# Substitutions in a minibinder against a DUF402 protein

The target is a DUF402 domain-containing protein from Actinomycetes.

Target sequence: MHIHPPKIEYFDLDAKSNTDPKGHLRGVEEYRLTGHGLYMYRPVTGHPHLSHFESWLLPAHGLRVTRQSWHPGHERDYDLYVDVVEISSSGSVWKTVDLYLDLVVRTGRSVTVLDTDELLTALDHGLIQADRAQWALETTYRAVAGIAAHGHDAVRWLAAQGTITTWRRR

Starting binder sequence: MTREERIEARLEILSKRVNALFDEFFKEYPLPMKHLAEFEFLNDLKEQTKEYAKEGNGEKAEEALDEMESYLKSL

Modelled complex:
């Protein structure tokens, strides 16, 4: 298991760029800012399975909800990948700090939590403090309970909370 | 073996390592977002190697290959 500090990304709406956790600038095809959060859509150049992804950064929930688009024949049986993140912004630049916990949503079927061990390891090594770990866990608990209570449908759960997410047509 | 031939051969070996690593990550479904930045970085180095080799800049091509190999070892 590789120990690491919380991964950080930047989202520059004016430049139409995403700075990934390794510090590299990636071109973004679309940003859309609403009262609910920030939507982005960008390619994954050269990836043999993944062609694009789109994400909603949702400050009210502490979540980044991502839908991945696959090259034909490489589709997966899950449809949303959800990161637990601290979200902030300054001017036209948004920032996420990834707090390790992730959810995988198979809409209508299941929600699964990943990487609890990474969170615990990070806490044990002082890479995050107990208050941030507690926040990440509580954020995860609310999302799991909410998604499960809404037919395992994250978009429906978020809409019930007043958060509208719209996605490109496939 | 010329420098260009060494670069091409080394690039082929490292590219196979990247493909194998990435196929392994996807076999351990569902982990693609966890490793996306790592893949994009390795892919950048692969493309840089190709471009430097095409331009005749063998030194820069080998530097990119060195970085690619070093990063693969760190994973």
């Amino acid at each position: 298991m590789h120990i690491h500090p919380p991964k950080i990304e930047y989202f520059d709406l004016d430049a139409k760029s995403n700075t990934d956790p390794k510090g590299h600038l990636r071109g973004v095809e679309e940003y859309r800012l609403t009262g609910h959060g920030l939507y982005m859509y960008r390619p994954v150049t050269g990836h043999p399975h993944l062609s694009h992804f789109e994400s909603w950064l949702l400050p009210a929930h502490g979540l980044r909800v991502t839908r991945q688009s696959w090259h034909p024949g490489h589709e997966r049986d899950y449809d949303l990948y959800v990161d637990v993140v601290e979200i902030s912004s300054s001017g036209s630049v948004w920032k996420t700090v990834d707090l390790y916990l992730d959810l995988v949503v198979r809409t209508g079927r299941s929600v699964t939590v990943l990487d609890t061990d990474e969170l615990l390891t990070a806490l044990d090594h002082g890479l995050i403090q107990a208050d941030r770990a507690q926040w990440a866990l509580e954020t995860t608990y609310r999302a799991v309970a909410g998604i499960a209570a809404h037919g395992h449908d994250a978009v429906r759960w978020l809409a019930a909370q007043g958060t509208i997410t719209t996605w490109r047509r496939r | 073996m010329t420098r260009e031939e060494r670069i091409e051969a080394r690039l082929e070996i490292l590219s196979k390592r990247v493909n194998a690593l990435f196929d392994e990550f996807f076999k351990e479904y569902p982990l693609p977002m966890k490793h996306l930045a790592e893949f994009e970085f390795l892919n950048d180095l692969k493309e840089q190697t190709k471009e430097y080799a095409k331009e005749g800049n063998g030194e820069k091509a080998e530097e990119a290959l060195d970085e690619m190999e070093s990063y693969l070892k760190s994973l």

All structures and binding outcomes here are computed predictions, not measurements.

## Trial 1

Problem: Good or bad for binding: Phe22 to Val, in the binder's first helix?

Solution: Good, by prediction. Phenylalanine only grazes target His49, whereas valine rests against target Pro48. Binder Leu31, Pro32 and Phe39 also gain contacts, so the smaller side chain may let the binder settle more closely. This variant becomes the working design.

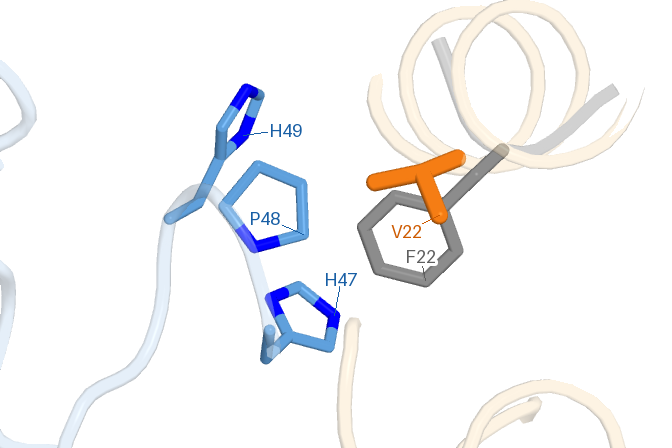
Phe22 to Val near target His47, Pro48 and His49, with the old side chain gray, the new one orange and target residues blue. Dashes in these pictures mark polar contacts in a single prediction; a bond that most other predictions lack is treated as absent in the text.

## Trial 2

Problem: Is the Phe41 to His variant, altered in the binder's second helix, a weaker or stronger partner for the target?

Solution: Apparently neither, in the model. Both rings touch target Lys22, and histidine replaces packing against target His24 with a hydrogen bond, seemingly an even trade. Phe41 stays.

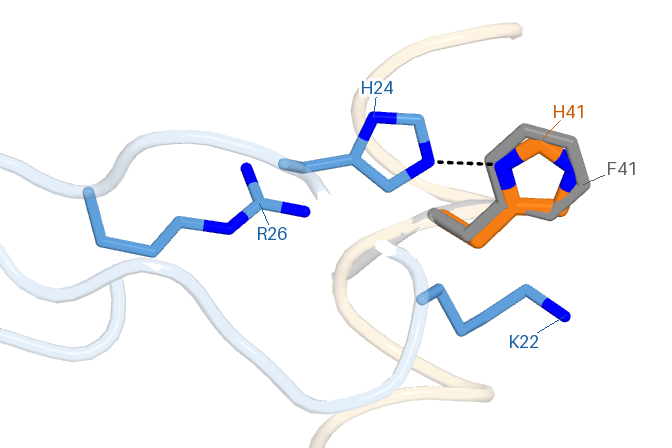
Phe41 to His beside target Lys22, His24 and Arg26.

## Trial 3

Problem: Does Tyr71 to Phe, in the binder's third helix, improve binding, or is it a liability?

Solution: Neither; it's predicted to be neutral. Without its hydroxyl, the ring meets target Lys22 more fully, but binder Leu31 loses touch with target Tyr78. The working design keeps Tyr71.

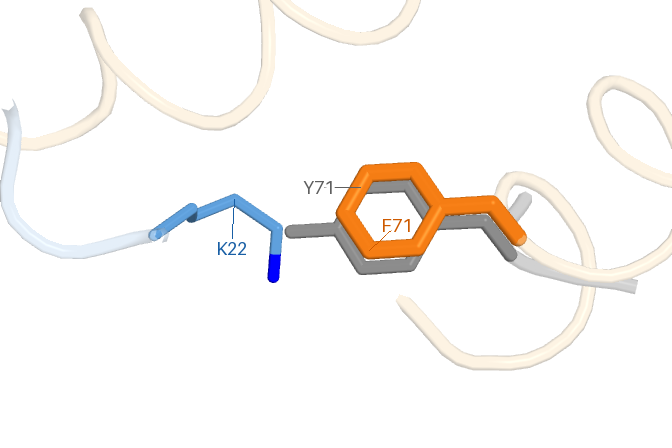
Tyr71 to Phe beside target Lys22.

## Trial 4

Problem: How would you describe the impact on binding of Glu40 to Ala, in the binder's second helix?

Solution: Strongly negative, the prediction says. Glutamate forms salt bridges with target Arg26 and Arg42 and lies against target Val44. Alanine cannot pair with either arginine, and the binder adopts a different pose, with Ala40 against target Leu33. The salt bridges probably help fix the binder's position, and Glu40 stays.

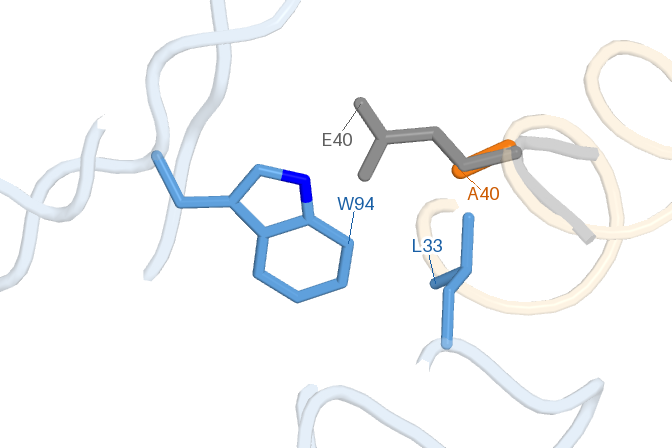
Glu40 to Ala near target Leu33 and Trp94, with the old binder laid onto the new pose.

## Trial 5

Problem: Good or bad for binding: binder Glu40 to Asp?

Solution: Bad, as modelled. Aspartate keeps the salt bridge to target Arg42 but loses the one to Arg26, along with the Val44 contact, and it remains near the like charge of target Asp20. Charge alone seems insufficient: glutamate's extra methylene probably lets it engage both arginines. Glu40 is retained.

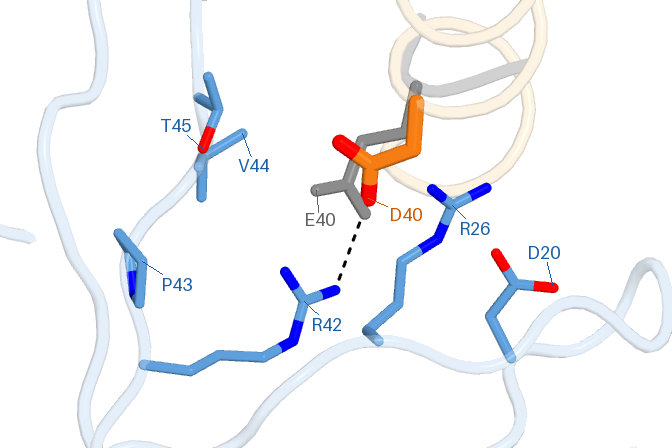
Glu40 to Asp among target Asp20, Arg26, Arg42 and Val44.

## Trial 6

Problem: Is the Leu31 to Asp variant, altered in the loop after the binder's first helix, a weaker or stronger partner?

Solution: Apparently neither, by prediction. Leucine makes nonpolar contacts with target Tyr78, Tyr81, Val104 and Leu114. Aspartate keeps only Tyr81 among these and hydrogen bonds to it, but sits near target Asp102 and Asp115. Repulsion from those acids may cancel the benefit of the new bond. The substitution is not kept.

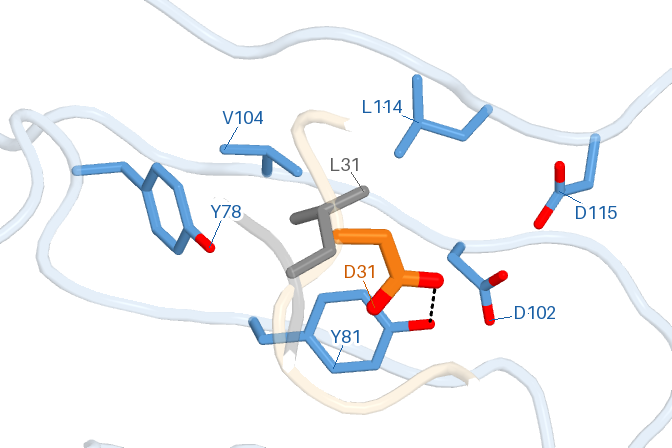
Leu31 to Asp among target Tyr78, Tyr81, Asp102, Val104, Leu114 and Asp115.

## Trial 7

Problem: Does Pro32 to Leu, at the start of the binder's second helix, improve binding, or is it a liability?

Solution: It's predicted to be a severe liability. Proline nestles against target Leu50, Gln68 and Trp70, while the leucine variant cannot be placed reliably on the target. There are no new contacts to interpret, but proline's compact, rigid ring may both fit this site and shape the turn into the helix. Pro32 stays.

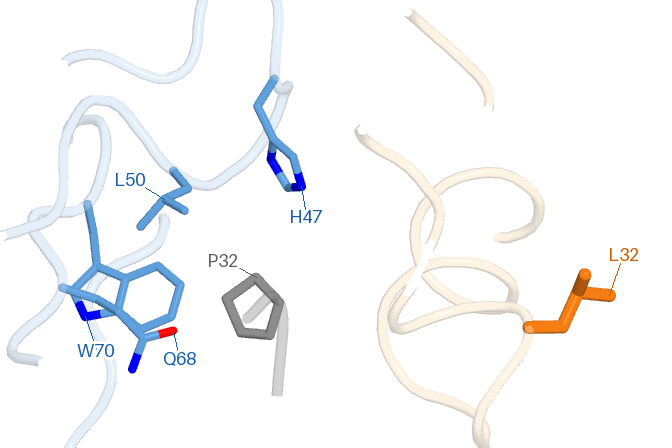
Pro32 to Leu near target His47, Leu50, Gln68 and Trp70, with the variant laid onto the earlier design's pose.

## Trial 8

Problem: How would you describe the impact on binding of Ala37 to Asp, in the binder's second helix?

Solution: Most likely negligible, as computed. Aspartate retains alanine's contacts with target Pro21 and Lys22 and adds salt bridges to target Lys7 and Lys22. Such pairs may barely repay the cost of taking charged groups out of water. Ala37 stays.

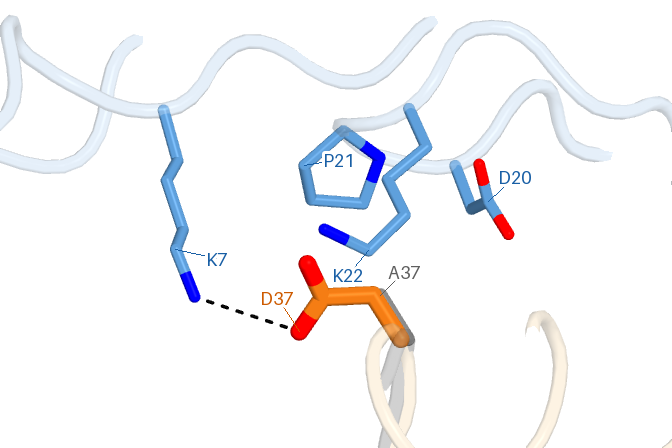
Ala37 to Asp near target Lys7, Asp20, Pro21 and Lys22.

## Trial 9

Problem: Good or bad for binding: binder Ala37 to Met?

Solution: Bad, the model suggests. Methionine still touches target Pro21 but exchanges Lys22 for Asp20. Binder Leu31 also loses target Tyr78, Tyr81 and Leu114, although binder Pro30 gains contacts. The long side chain may unsettle the binder's seating, and it is not kept.

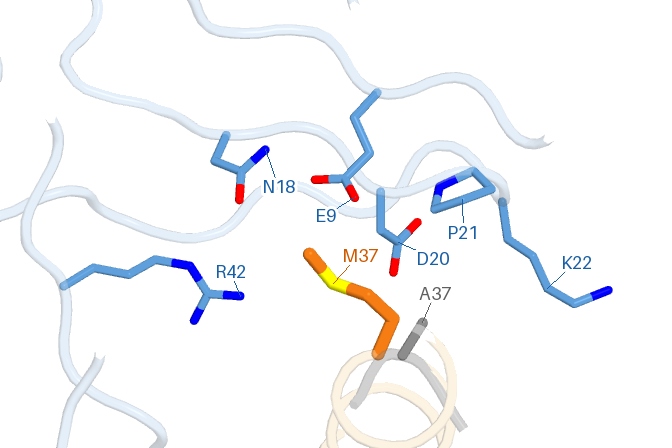
Ala37 to Met near target Asp20, Pro21 and Lys22.

## Trial 10

Problem: Is the Phe26 to Thr variant, altered in the binder's first helix, a weaker or stronger partner?

Solution: Neither, it appears from the prediction. Phenylalanine leans on target His47 and His49; threonine touches only His49 but hydrogen bonds to it. The aromatic ring seems dispensable. The working design is unchanged.

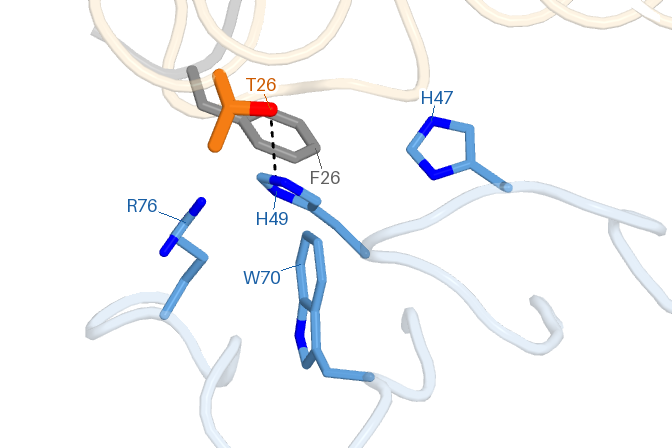
Phe26 to Thr near target His47, His49, Trp70 and Arg76.

## Trial 11

Problem: Does binder Phe26 to Asp improve binding, or is it a liability?

Solution: It improves predicted binding. Aspartate gives up target His47, keeps His49 and forms a salt bridge with target Arg76. Binder Lys34 also gains a salt bridge to target Asp102. Since uncharged threonine makes no clear difference here, the negative charge is the likely advantage. Asp26 joins the working design.

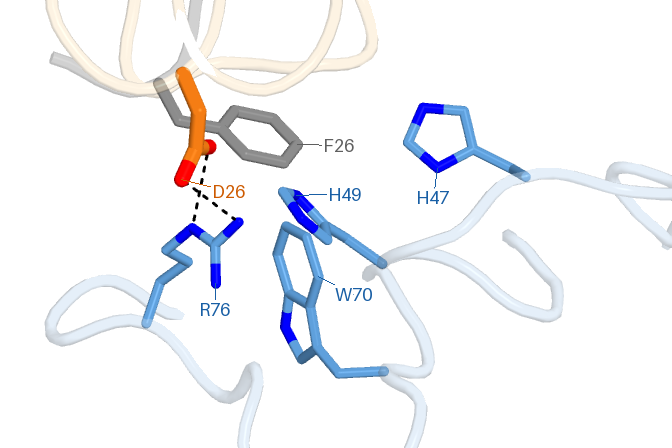
Phe26 to Asp near target His47, His49, Trp70 and Arg76.

## Trial 12

Problem: How would you describe the impact of binder Val22 to Tyr on binding?

Solution: Most likely negative, by prediction. Valine now touches target Pro48 and His49, whereas tyrosine lies against His47 and Pro48. Binder Phe39 loses target Val44, Gly46 and His47, suggesting that the two rings compete for one stretch of the target. Val22, favored over both aromatic residues tried, stays.

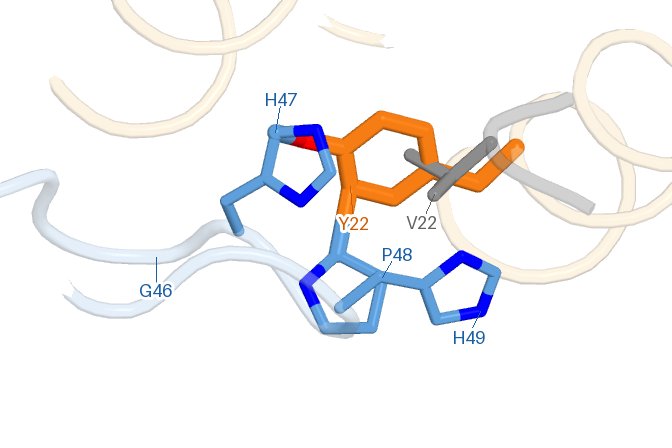
Val22 to Tyr beside target Gly46, His47, Pro48 and His49.

## Trial 13

Problem: Good or bad for binding: Leu36 to Trp, in the binder's second helix?

Solution: Very bad, as computed. Leucine fits against a hydrophobic patch formed by target Val44 and Phe53. Tryptophan retains only Phe53, and binder Phe39 loses Val44 too. The indole is probably too bulky for this space, and Leu36 stays.

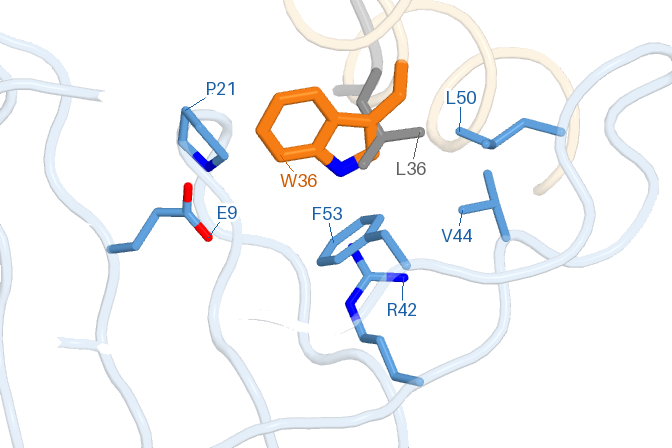
Leu36 to Trp near target Val44, Leu50 and Phe53.

## Trial 14

Problem: Is the Phe39 to Thr variant, altered in the binder's second helix, a weaker or stronger partner?

Solution: Weaker, the prediction suggests. Phenylalanine spans target Val44, Gly46, His47 and Pro48, while threonine reaches only His47. A hydrogen bond to the backbone of target Thr45 also passes from binder Asn43 to Glu40. This target loop seems to need a broad nonpolar face, and Phe39 is retained.

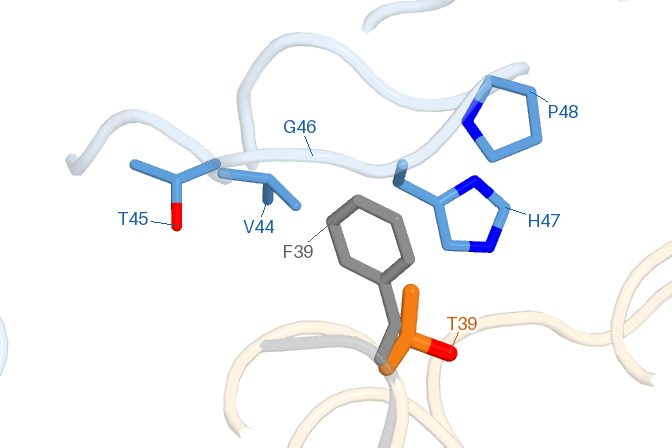
Phe39 to Thr along target Val44 through Pro48.

## Trial 15

Problem: Does binder Leu36 to Ile improve binding, or is it a liability?

Solution: It's a liability in the model. Isoleucine keeps target Val44 and Phe53 and adds Leu50, so its own contacts do not explain the result. Its branching near the backbone may shift the binder's loop, where Pro30 loses a backbone hydrogen bond to target Tyr78 and Leu31 parts from target Tyr78 and Tyr81. Leu36 stays.

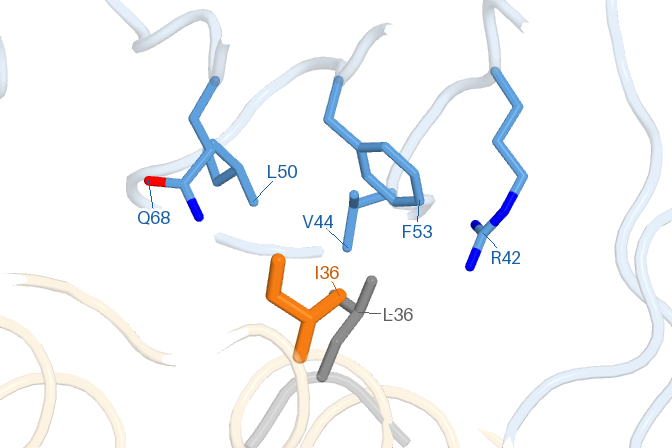
Leu36 to Ile near target Val44, Leu50 and Phe53.

## Trial 16

Problem: How would you describe the impact of binder Leu31 to Ser on binding?

Solution: Most likely positive, as modelled. Leucine touches target Tyr78, Tyr81 and Val104; serine keeps Tyr81 and hydrogen bonds to target Gln68. Binder Pro30 now covers target Val104 and Leu114. Serine may succeed by offering a polar bond without the repulsion that aspartate meets here. Ser31 enters the working design.

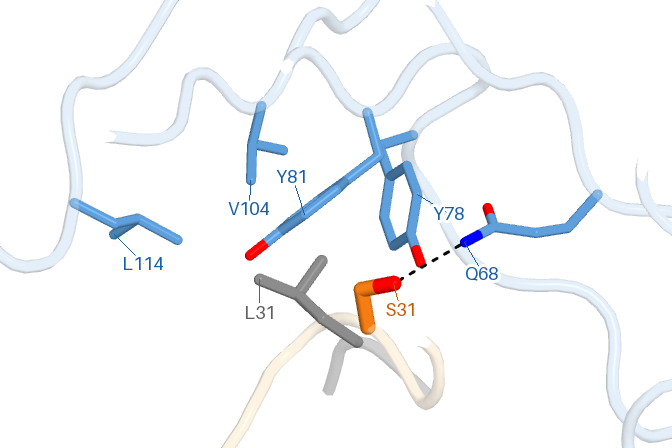
Leu31 to Ser among target Gln68, Tyr78, Tyr81, Val104 and Leu114.

## Trial 17

Problem: Good or bad for binding: Ala64 to Lys, in the binder's third helix?

Solution: Neither good nor bad, by prediction. Neither side chain makes lasting contact with the target, which probably explains the lack of effect. Ala64 stays.

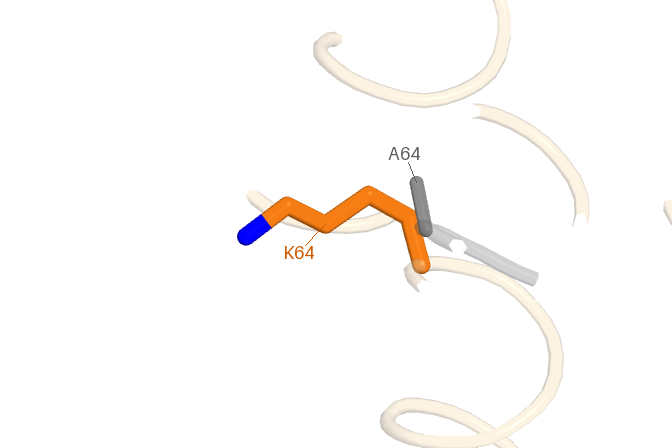
Ala64 to Lys, with no target residue close enough to be drawn.

## What the target wants from a binder

The best design overall carries Phe22 to Val, Phe26 to Asp and Leu31 to Ser. It is predicted to bind far better than the start, with a confidently modelled interface.

Final binder sequence: MTREERIEARLEILSKRVNALVDEFDKEYPSPMKHLAEFEFLNDLKEQTKEYAKEGNGEKAEEALDEMESYLKSL

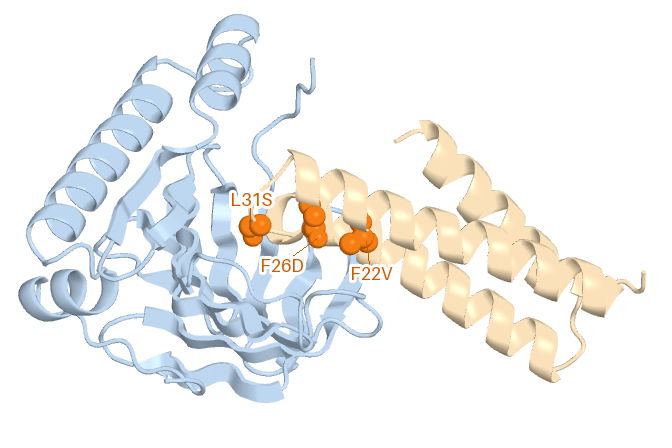
The whole final complex, with the target pale blue, the binder pale orange and the side chains that differ from the start as orange spheres.

The predictions favor an interface carried by the binder's second helix. It needs proline at 32 against target Leu50 and Trp70, leucine at 36 against target Val44 and Phe53, a broad ring at 39 along the target loop around His47, and glutamate at 40 reaching target Arg26 and Arg42.

Around that core, they favor a compact nonpolar side chain at binder position 22, an acid at 26 to pair with target Arg76, and a small, uncharged hydrogen-bonding residue at 31 for target Gln68. Binder positions 41, 64 and 71 tolerate the substitutions tried, without benefit.

The largest predicted losses come from leucine at binder position 32, tryptophan at 36 and alanine at 40. The predictions also argue against aromatics at 22, methionine at 37, threonine at 39, and even the conservative choices of isoleucine at 36 and aspartate at 40, where shape and reach appear to matter alongside chemical class.